# Nanobody swaps against Naegleria ATP23

The target is the mitochondrial inner membrane protease ATP23 from Naegleria.

Target sequence: MSHHIINKQDDATNKDSECWIESYFRACIENNTEKTTSIQCDEKVKEFYRTLISECGQKISLQIVECDNNARAYYQRRFNHEKQEEERSIIVCKNHVLEEKDLNEVLRHELVHAIDDSPKCSMLNFNLRNLHDRSCSEIRAAYWAECGSLLRPNTDPSKVHFQCVKHTAMQSVKLDHPFDLVQESVKRMMWKCYNSKVRLNTGD

Starting nanobody, numbered sequentially along its chain: QVQLQESGGGLVQPGGSLRLSCAASGTISNLDIMGWYRQAPGKERELVASIFDDDDTMYAESVEGRFTISRDNVKNTLYLQMNSLKPEDTAMYYCRDFLSGSWGQGTQVTVSS

Folding the sequences together gives this model.
């Protein structure tokens, strides 16, 4: 079951009109066909979503909201007390995601977190509140997302890509943990999570 | 494409020392981000020591203080100095170019009395 919640604010005369992010979701994520749209879908977003749904068997809600913070998007797992079940969502902040390349980047990032937080696809007892597990997931996310433009087809990752991933992961993890612990954890986890089967848990 | 060849393994008594070498060849002339791994019979391959492009290093707890990783970028060679060897250090040792994911063929280290 998909919880696709669309918040359309400040347009009372056109409540049924669809924002461009909503159109992207329908064309590239929820409906895996591109024949009826001019939207050019990101291949990694499509791949990661299929992995999450088909291989991990994990339901995810894709939501579009206006955010009061500076985040562009985030993944969350919350307990729904009314339904007595866990719900998992990727929240896209439409007021901070202004163009398609930004959407591709944040969707890659949050889909990696969703895969890593999935019981059937997590190769370890991943707990994203745990420092090392969080570091590993941020490394895996930055590899494809923030640093993805540094990757070249059919070539090994560069030293620049390695440093981009390490730095980006440290900046993300330090939001929740003391920086000296973050530096040690990220450096250690680079050797496990950057260059092994953890790049994408698809059997590669 | 990077090709790696380890050497320097052998049989040594407990408390002894060995120096492993890993010679790199191919299209990459610098050994910027490298690691030494080992695999004992029936166990998974584990990281033993690593060196970053800024010469920062990291070691497994079981070898810290006894092993030293270093490199010579002129010779394109990575080294592992192993001191105070223990029977538990017995394993096949591999070097790895981290970015390419390339492995060497391995060199056997056997520590026995």
């Amino acid at each position: 079951m998909s919880h696709h919640i669309i918040n359309k604010q400040d347009d009372a005369t056109n409540k049924d009109s669809e924002c461009w992010i909503e159109s992207y979701f329908r064309a590239c994520i929820e409906n895996n066909t591109e024949k009826t749209t001019s939207i050019q879908c990101d291949e990694k977003v499509k791949e990661f979503y299929r992995t999450l749904i088909s291989e991990c068997g994990q339901k995810i809600s894709l939501q579009i909201v206006e955010c009061d913070n500076n985040a562009r998007a985030y993944y969350q797992r919350r307990f729904n007390h009314e339904k007595q079940e866990e719900e998992r969502s990727i929240i896209v902040c439409k007021n901070h995601v202004l163009e398609e390349k930004d959407l591709n980047e944040v969707l890659r990032h949050e889909l990696v977190h969703a895969i890593d937080d999935s019981p059937k696809c997590s190769m370890l007892n991943f707990n994203l509140r745990n420092l090392h597990d969080r570091s590993c997931s941020e490394i895996r996310a930055a590899y494809w997302a923030e640093c993805g433009s540094l990757l070249r087809p059919n070539t090994d990752p560069s030293k620049v890509h390695f440093q981009c991933v390490k730095h980006t992961a440290m900046q993300s993890v330090k939001l929740d943990h003391p920086f000296d612990l973050v530096q040690e954890s990220v450096k250690r986890m680079m050797w496990k999570c950057y260059n092994s089967k953890v790049r994408l848990n698809t059997g590669d | 494409q990077v090709q790696l060849q380890e050497s320097g393994g052998g049989l040594v008594q407990p408390g002894g020392s060995l120096r492993l070498s890993c010679a790199a060849s191919g299209t990459i002339s610098n050994l910027d981000i490298m690691g030494w791994y080992r695999q004992a019979p029936g166990k998974e391959r584990e990281l033993v020591a690593s060196i970053f492009d800024d010469d920062d290093t990291m070691y497994a707890e079981s070898v810290e203080g006894r092993f030293t990783i270093s490199r010579d970028n002129v010779k394109n060679t990575l080294y592992l100095q192993m001191n105070s060897l223990k029977p538990e250090d017995t394993a096949m040792y591999y070097c790895r170019d981290f970015l390419s994911g390339s492995w060497g063929q391995g060199t056997q280290v056997t520590v026995s009395s």

All structures and outcomes described here are computed predictions that no measurement has verified.

## I33W

Q: The binder's I33, in CDR1, rests against target F162 and W191. Suppose I33W were present. Would the nanobody be predicted to become a poorer binder?

A: Yes, a poorer one, so the starting design remains the current lead. The variant cannot be placed reliably on the target. Tryptophan may fit badly beside these aromatic rings.

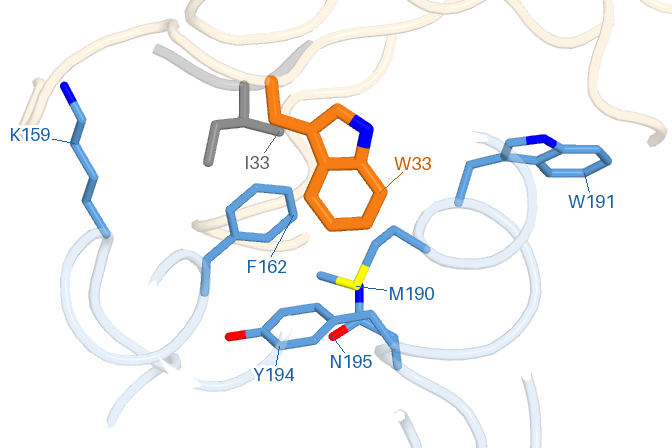
I33W near target F162, W191 and Y194, with the old side chain in gray, the new one in orange and target residues in blue. Dashes in these pictures mark polar contacts in a single prediction; the text goes by what most predictions agree on, which may be fewer bonds.

## F52D

Q: The binder's F52, in CDR2, touches target F162, K187 and W191. Assume F52D were introduced. Is binding predicted to drop?

A: No, it is predicted to rise sharply, and this variant becomes the current lead. D52 still touches F162 and W191, and adds a hydrogen bond to target Q163 and a salt bridge to target K166. Binder D54 also pairs with K166. A small acid probably suits this lysine-rich helix face better than a nonpolar ring does.

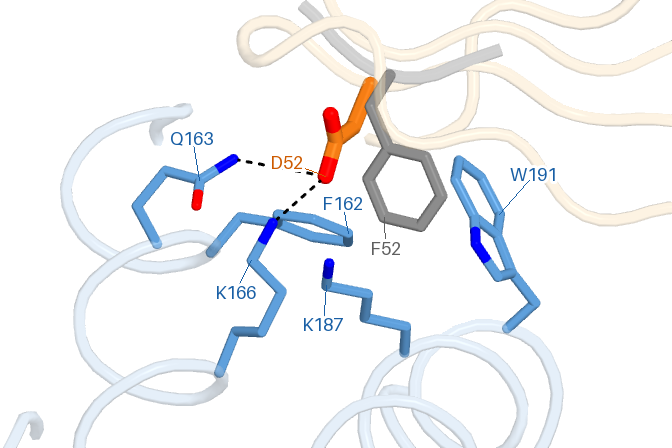
F52D with target F162, Q163, K166, K187 and W191.

## D32Y+D53A+F98D

Q: Binder D32 (CDR1) forms a salt bridge with target K159, binder D53 (CDR2) hydrogen-bonds to target Q163, and binder F98 (CDR3) lies against target F162, W191 and Y194. With D32Y+D53A+F98D, is predicted binding tightened or loosened?

A: Greatly loosened, by the look of it. No dependable bound arrangement emerges. Removing acids near K159 and putting a charge among aromatic rings could both hurt, but their effects cannot be separated.

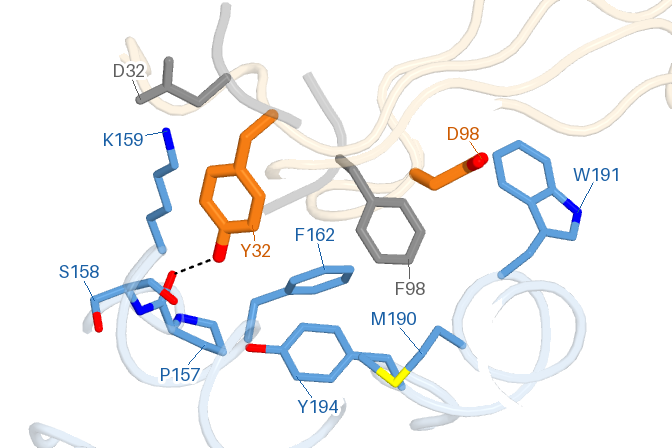
D32Y and F98D near target K159, F162, W191 and Y194.

## D53N+D56Y+F98W

Q: Binder D53 touches target K159 and Q163, binder D56 (CDR2) pairs with target K166 and K187, and binder F98 meets the aromatic patch. Might the D53N+D56Y+F98W variant be expected to bind more poorly?

A: Yes, much poorer binding is expected. Its position on the target is uncertain. Lost negative charge or added bulk may be responsible, though no single swap can be blamed.

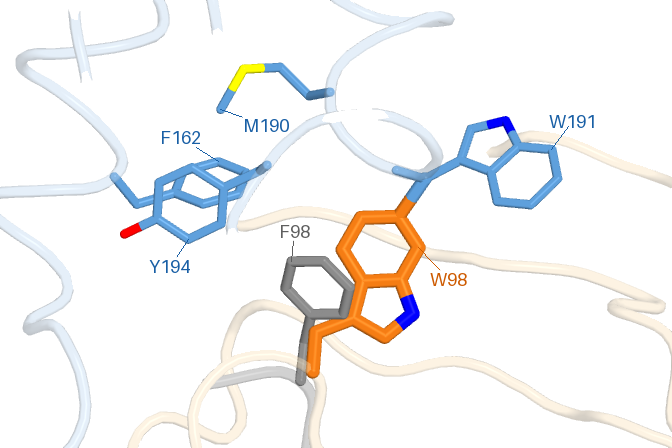
F98W beside target F162, M190, W191 and Y194.

## D53E

Q: Binder D53 leans on target K159 and hydrogen-bonds to target Q163. Suppose D53E lengthened this acid. Would the modelled nanobody become a poorer binder?

A: Yes, a poorer one. E53 keeps those contacts and reaches target K166, but binder D54 loses its own bridge to that lysine. Binder I33 and D52 also part from target K159 and F162, respectively. The new salt bridge seems to replace an existing one while disturbing the packing nearby.

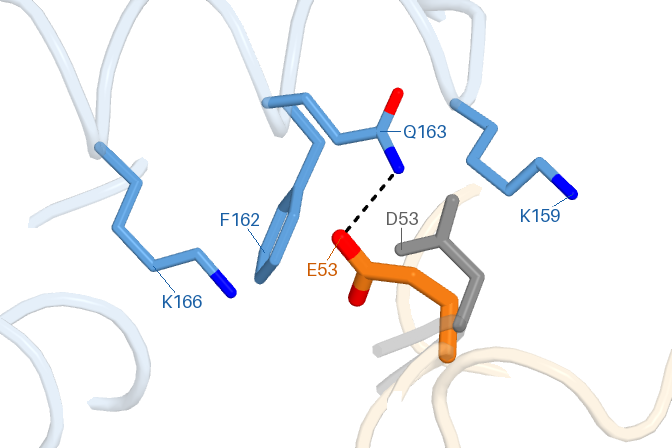
D53E with target K159, F162, Q163 and K166.

## I33L

Q: In the current lead, binder I33 touches target K159, F162 and W191. Assume I33L were introduced. Is binding predicted to drop?

A: Yes, it is predicted to drop. L33 has the same partners, but binder D52 and L99 lose contact with F162, and binder D54 loses its bridge to target K166. Leucine matches isoleucine in size, so its different branching probably shifts the neighbours.

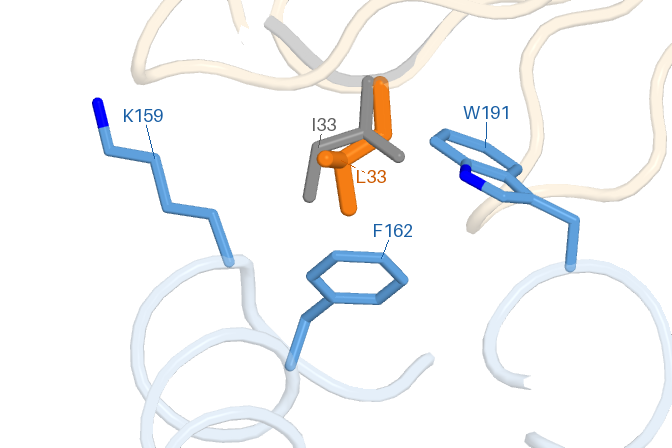
I33L against target K159, F162 and W191.

## D52Y

Q: Binder D52 bonds with target Q163 and K166 and sits against target F162 and W191. With D52Y, is computed binding tightened or loosened?

A: Loosened a great deal, it appears, and no trustworthy complex forms. Tyrosine removes the charge and restores a ring much like the original phenylalanine, which suggests that aromatic side chains suit this position poorly.

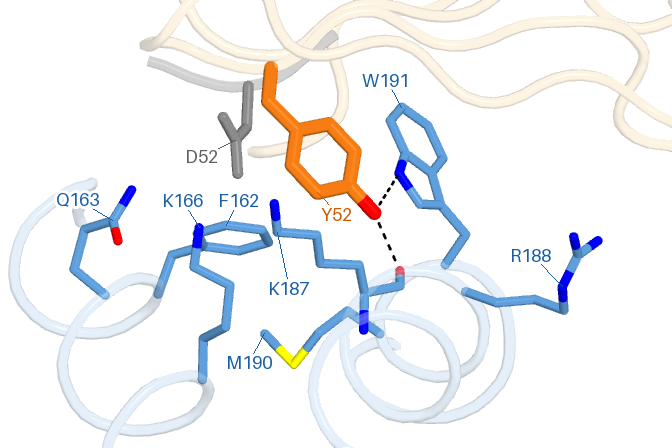
D52Y near target F162, Q163, K166, K187 and W191.

## F98H

Q: Binder F98 nestles among target F162, W191 and Y194. Might the F98H variant be expected to bind more poorly?

A: Yes, far poorer binding is expected. H98 keeps only W191, and binder D54 loses its bridge to target K166. The more polar histidine ring is probably a poor partner for this hydrophobic patch.

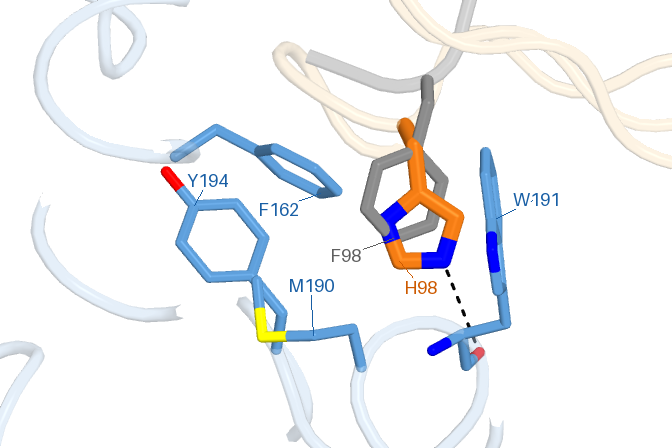
F98H with target F162, M190, W191 and Y194.

## I33F

Q: Binder I33 lies against target K159, F162 and W191. Suppose I33F were present. Would the nanobody be predicted to become a poorer binder?

A: Yes, a much poorer one. F33 keeps those partners and binder D53 gains a salt bridge to K159, but binder D52 leaves F162 and binder D56 loses its bridge to target K166. The ring may push CDR2 out of position.

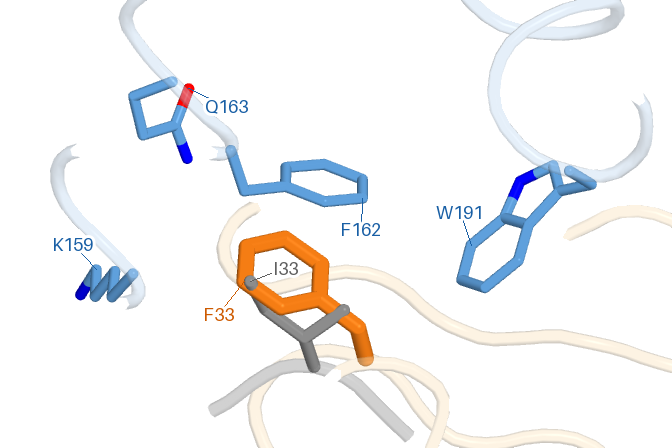
I33F beside target K159, F162, Q163 and W191.

## S100N

Q: Binder S100, in CDR3, only grazes target D156. Assume S100N were introduced. Is binding predicted to drop?

A: Yes, it is predicted to drop steeply. N100 likewise only brushes D156, while binder L99 loses contact with target P157. These small changes do not explain so large a fall.

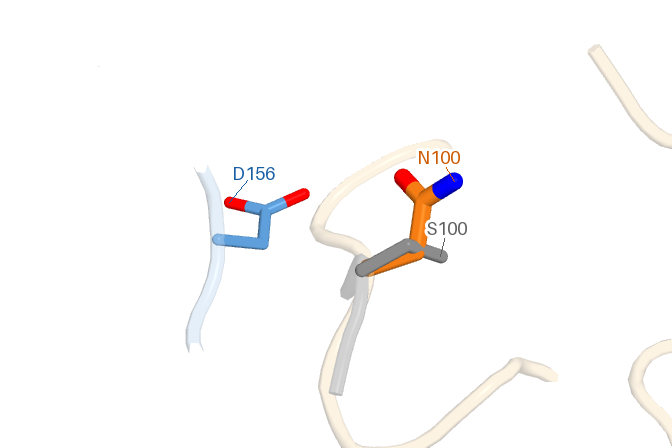
S100N next to target D156.

## S50L

Q: Binder S50, in CDR2, touches target W191 and hydrogen-bonds to it. With S50L, is predicted binding tightened or loosened?

A: Strongly loosened, by the look of it. The variant finds no reliable placement. Leucine cannot make the side-chain hydrogen bond, and its bulk probably intrudes on the space that W191 occupies.

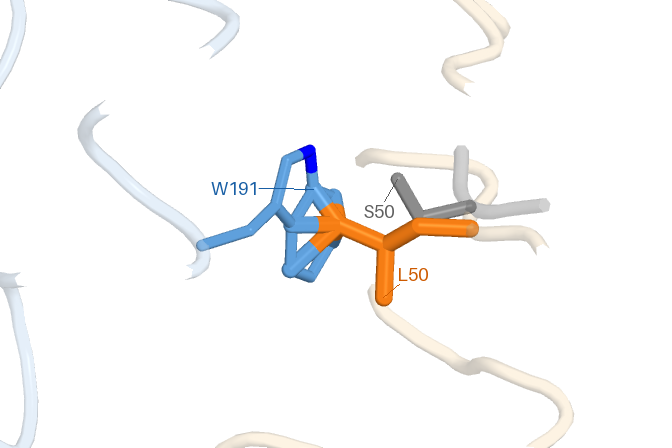
S50L next to target W191.

## D56A

Q: Binder D56 forms salt bridges with target K166 and K187. Might the D56A variant be expected to bind more poorly?

A: Yes, much poorer binding is expected. A56 still touches K187 but can pair with neither lysine. Binder D53 picks up a bridge to K166 without rescuing the variant, so the location of the negative charge appears to matter.

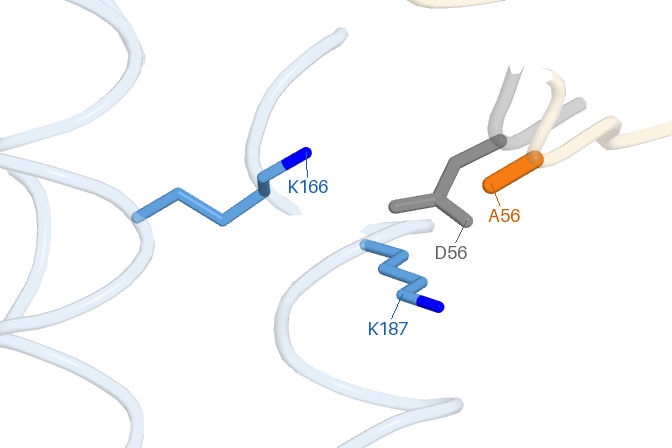
D56A with target K166 and K187.

## S50G+I51V+F98L

Q: Binder S50 hydrogen-bonds to target W191, which its CDR2 neighbour I51 scarcely reaches. Binder F98 touches target F162, W191 and Y194. Suppose S50G+I51V+F98L were present. Would the modelled nanobody become a poorer binder?

A: No, a better one, and these swaps join F52D in the current lead. G50 and V51 only skim W191, while L98 keeps the aromatic partners and adds a backbone hydrogen bond to target N195. In the binder's framework, Y37 now touches W191 and bonds to its backbone, and E44 pairs with target K192. Binder D52, however, loses its bridge to target K166. Smaller side chains may let the framework settle closer, though no one swap can take the credit.

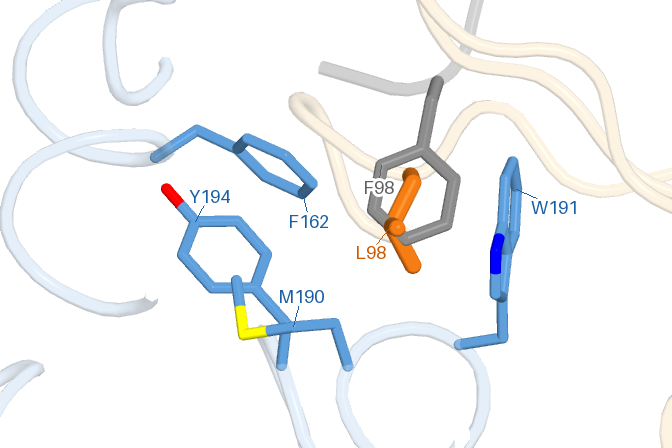
F98L among target F162, M190, W191 and Y194.

## D53E with S50G+I51V+F98L in place

Q: Binder D53 now only rests against target K159. Assume D53E were introduced into the current lead. Is binding predicted to drop?

A: No, it is predicted to stay about level, and D53 is kept. E53 touches target F162, hydrogen-bonds to target Q163 and pairs with target K166. This time nothing is lost elsewhere, which may be why the same swap is tolerated, yet the added contacts bring no clear gain.

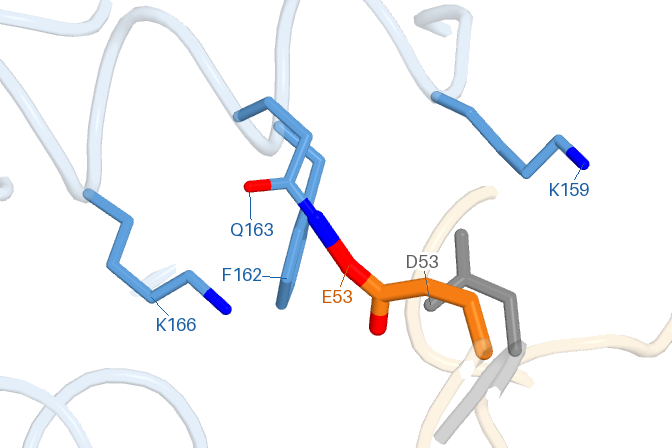
D53E near target K159, F162, Q163 and K166.

## D52L

Q: In the current lead, binder D52 makes only glancing contact with target W191. With D52L, is computed binding tightened or loosened?

A: Seemingly neither, so D52 stays. L52 reaches target F162, but binder D53, M58 and R96 lose contacts with target K159, W191 and N195, respectively. Gains and losses may cancel, and in this setting the aspartate has no salt bridge to give up.

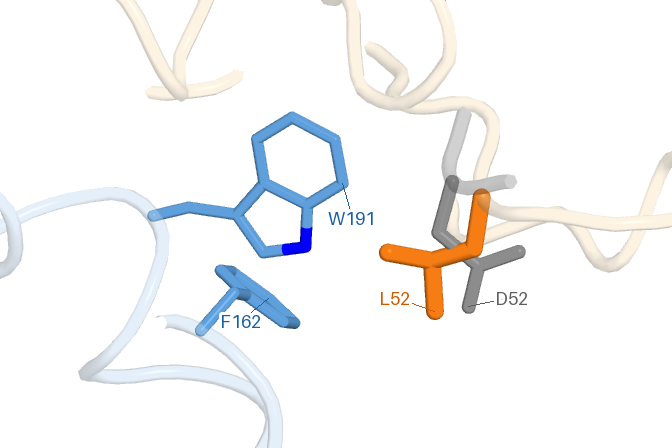
D52L with target F162 and W191.

## G50S+M58N+L99I

Q: Binder G50 hardly meets target W191, and binder M58 (CDR2) lies along target K187, R188 and W191. Binder L99 (CDR3) touches target S158, F162 and Y194 and makes a backbone hydrogen bond to target N195. Might the G50S+M58N+L99I variant be expected to bind more poorly?

A: Yes, far poorer binding is expected. S50 touches W191, N58 holds no lasting contact, and I99 trades Y194 and N195 for target P157 and K159. Binder Y37, E44 and R96 also lose polar links to the target. The nanobody may have shifted, but the responsible swap is unknown.

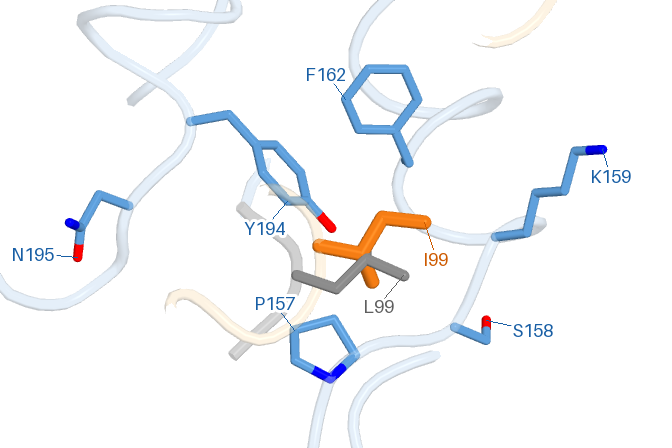
L99I near target P157, S158, K159, F162, Y194 and N195.

## R96V

Q: Binder R96, in CDR3, hydrogen-bonds to the backbone of target N195. Suppose R96V were present. Would the nanobody be predicted to become a poorer binder?

A: No, a better one, and this variant becomes the current lead. V96 sits against target V198. Binder Y37 moves its packing from target W191 to V198 and L200, and binder E44 exchanges its bridge to target K192 for a hydrogen bond to target N201. A compact, uncharged side chain probably suits this nonpolar stretch of loop better than arginine does.

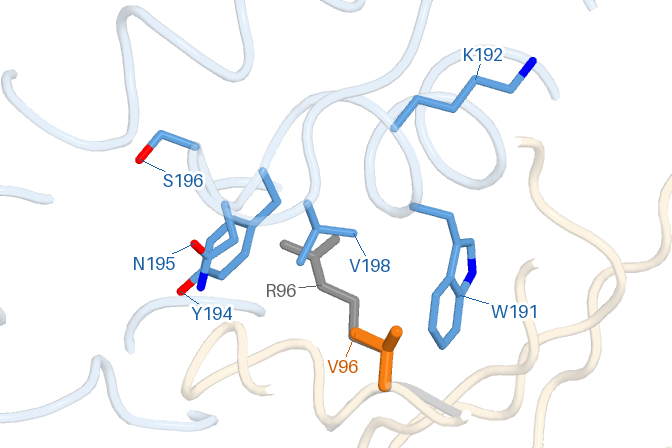
R96V with target W191, K192, N195 and V198.

## D52N+D56E+S100I

Q: In the current lead, binder D52 again pairs with target K166, binder D56 pairs with target K187, and binder S100 touches target D156. Assume D52N+D56E+S100I were introduced. Is binding predicted to drop?

A: Yes, it is predicted to drop heavily, and no credible bound position results. The lost charge, the longer acid and the hydrophobic group beside D156 are all possible causes.

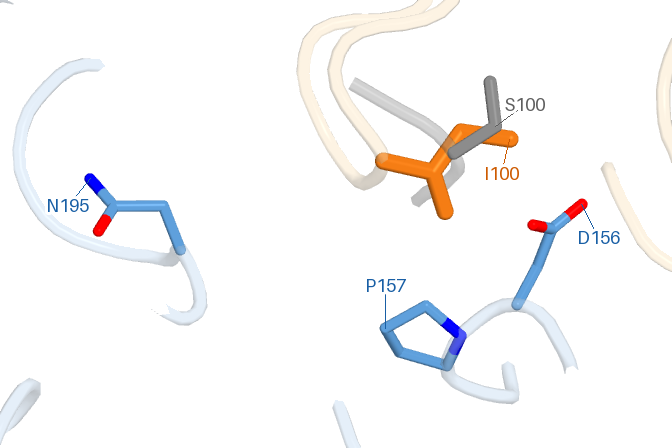
S100I near target D156, P157 and N195.

## S50G+I51V+F52D+R96V+F98L

The best design overall carries these five swaps. It is predicted to bind far better than the starting nanobody, and its interface is modelled with confidence.

Final sequence: QVQLQESGGGLVQPGGSLRLSCAASGTISNLDIMGWYRQAPGKERELVAGVDDDDDTMYAESVEGRFTISRDNVKNTLYLQMNSLKPEDTAMYYCVDLLSGSWGQGTQVTVSS

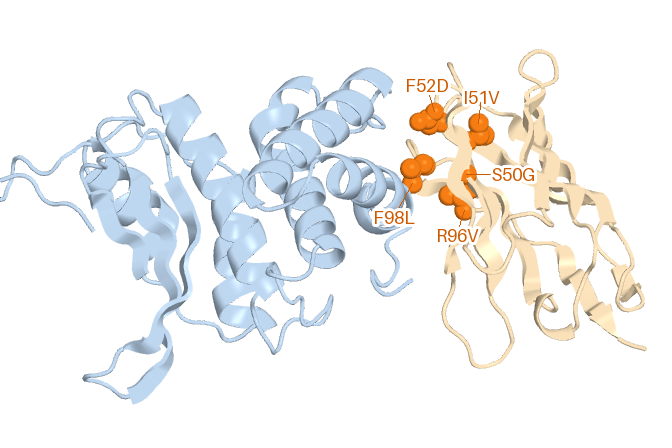
The whole final complex, with the target in pale blue, the binder in pale orange and side chains that differ from the start as orange spheres.

## What this target wants from a binder

The predictions favor aliphatic side chains over the target's aromatic patch of F162, W191 and Y194, supplied by binder I33, L47, M58, L98 and L99. Shape counts, since isoleucine outperforms leucine, phenylalanine and tryptophan at binder position 33. They also favor a very small residue at binder position 50, and valine at 96, which joins framework Y37 and W103 against target V198.

Around this core, the predictions favor short acids. Binder D32, D52 and D56 pair with target K159, K166 and K187, respectively, and binder D53 bonds to target Q163. Single swaps support D56 and D52 most strongly, although leucine is tolerated at 52 in a lead that lacks its salt bridge.

On the binder, the predictions argue against aromatic rings at 33 or 52, leucine at 50, removing the acid at 56, histidine at 98 and asparagine at 100. They give little reason to add a salt bridge at the expense of neighbouring contacts.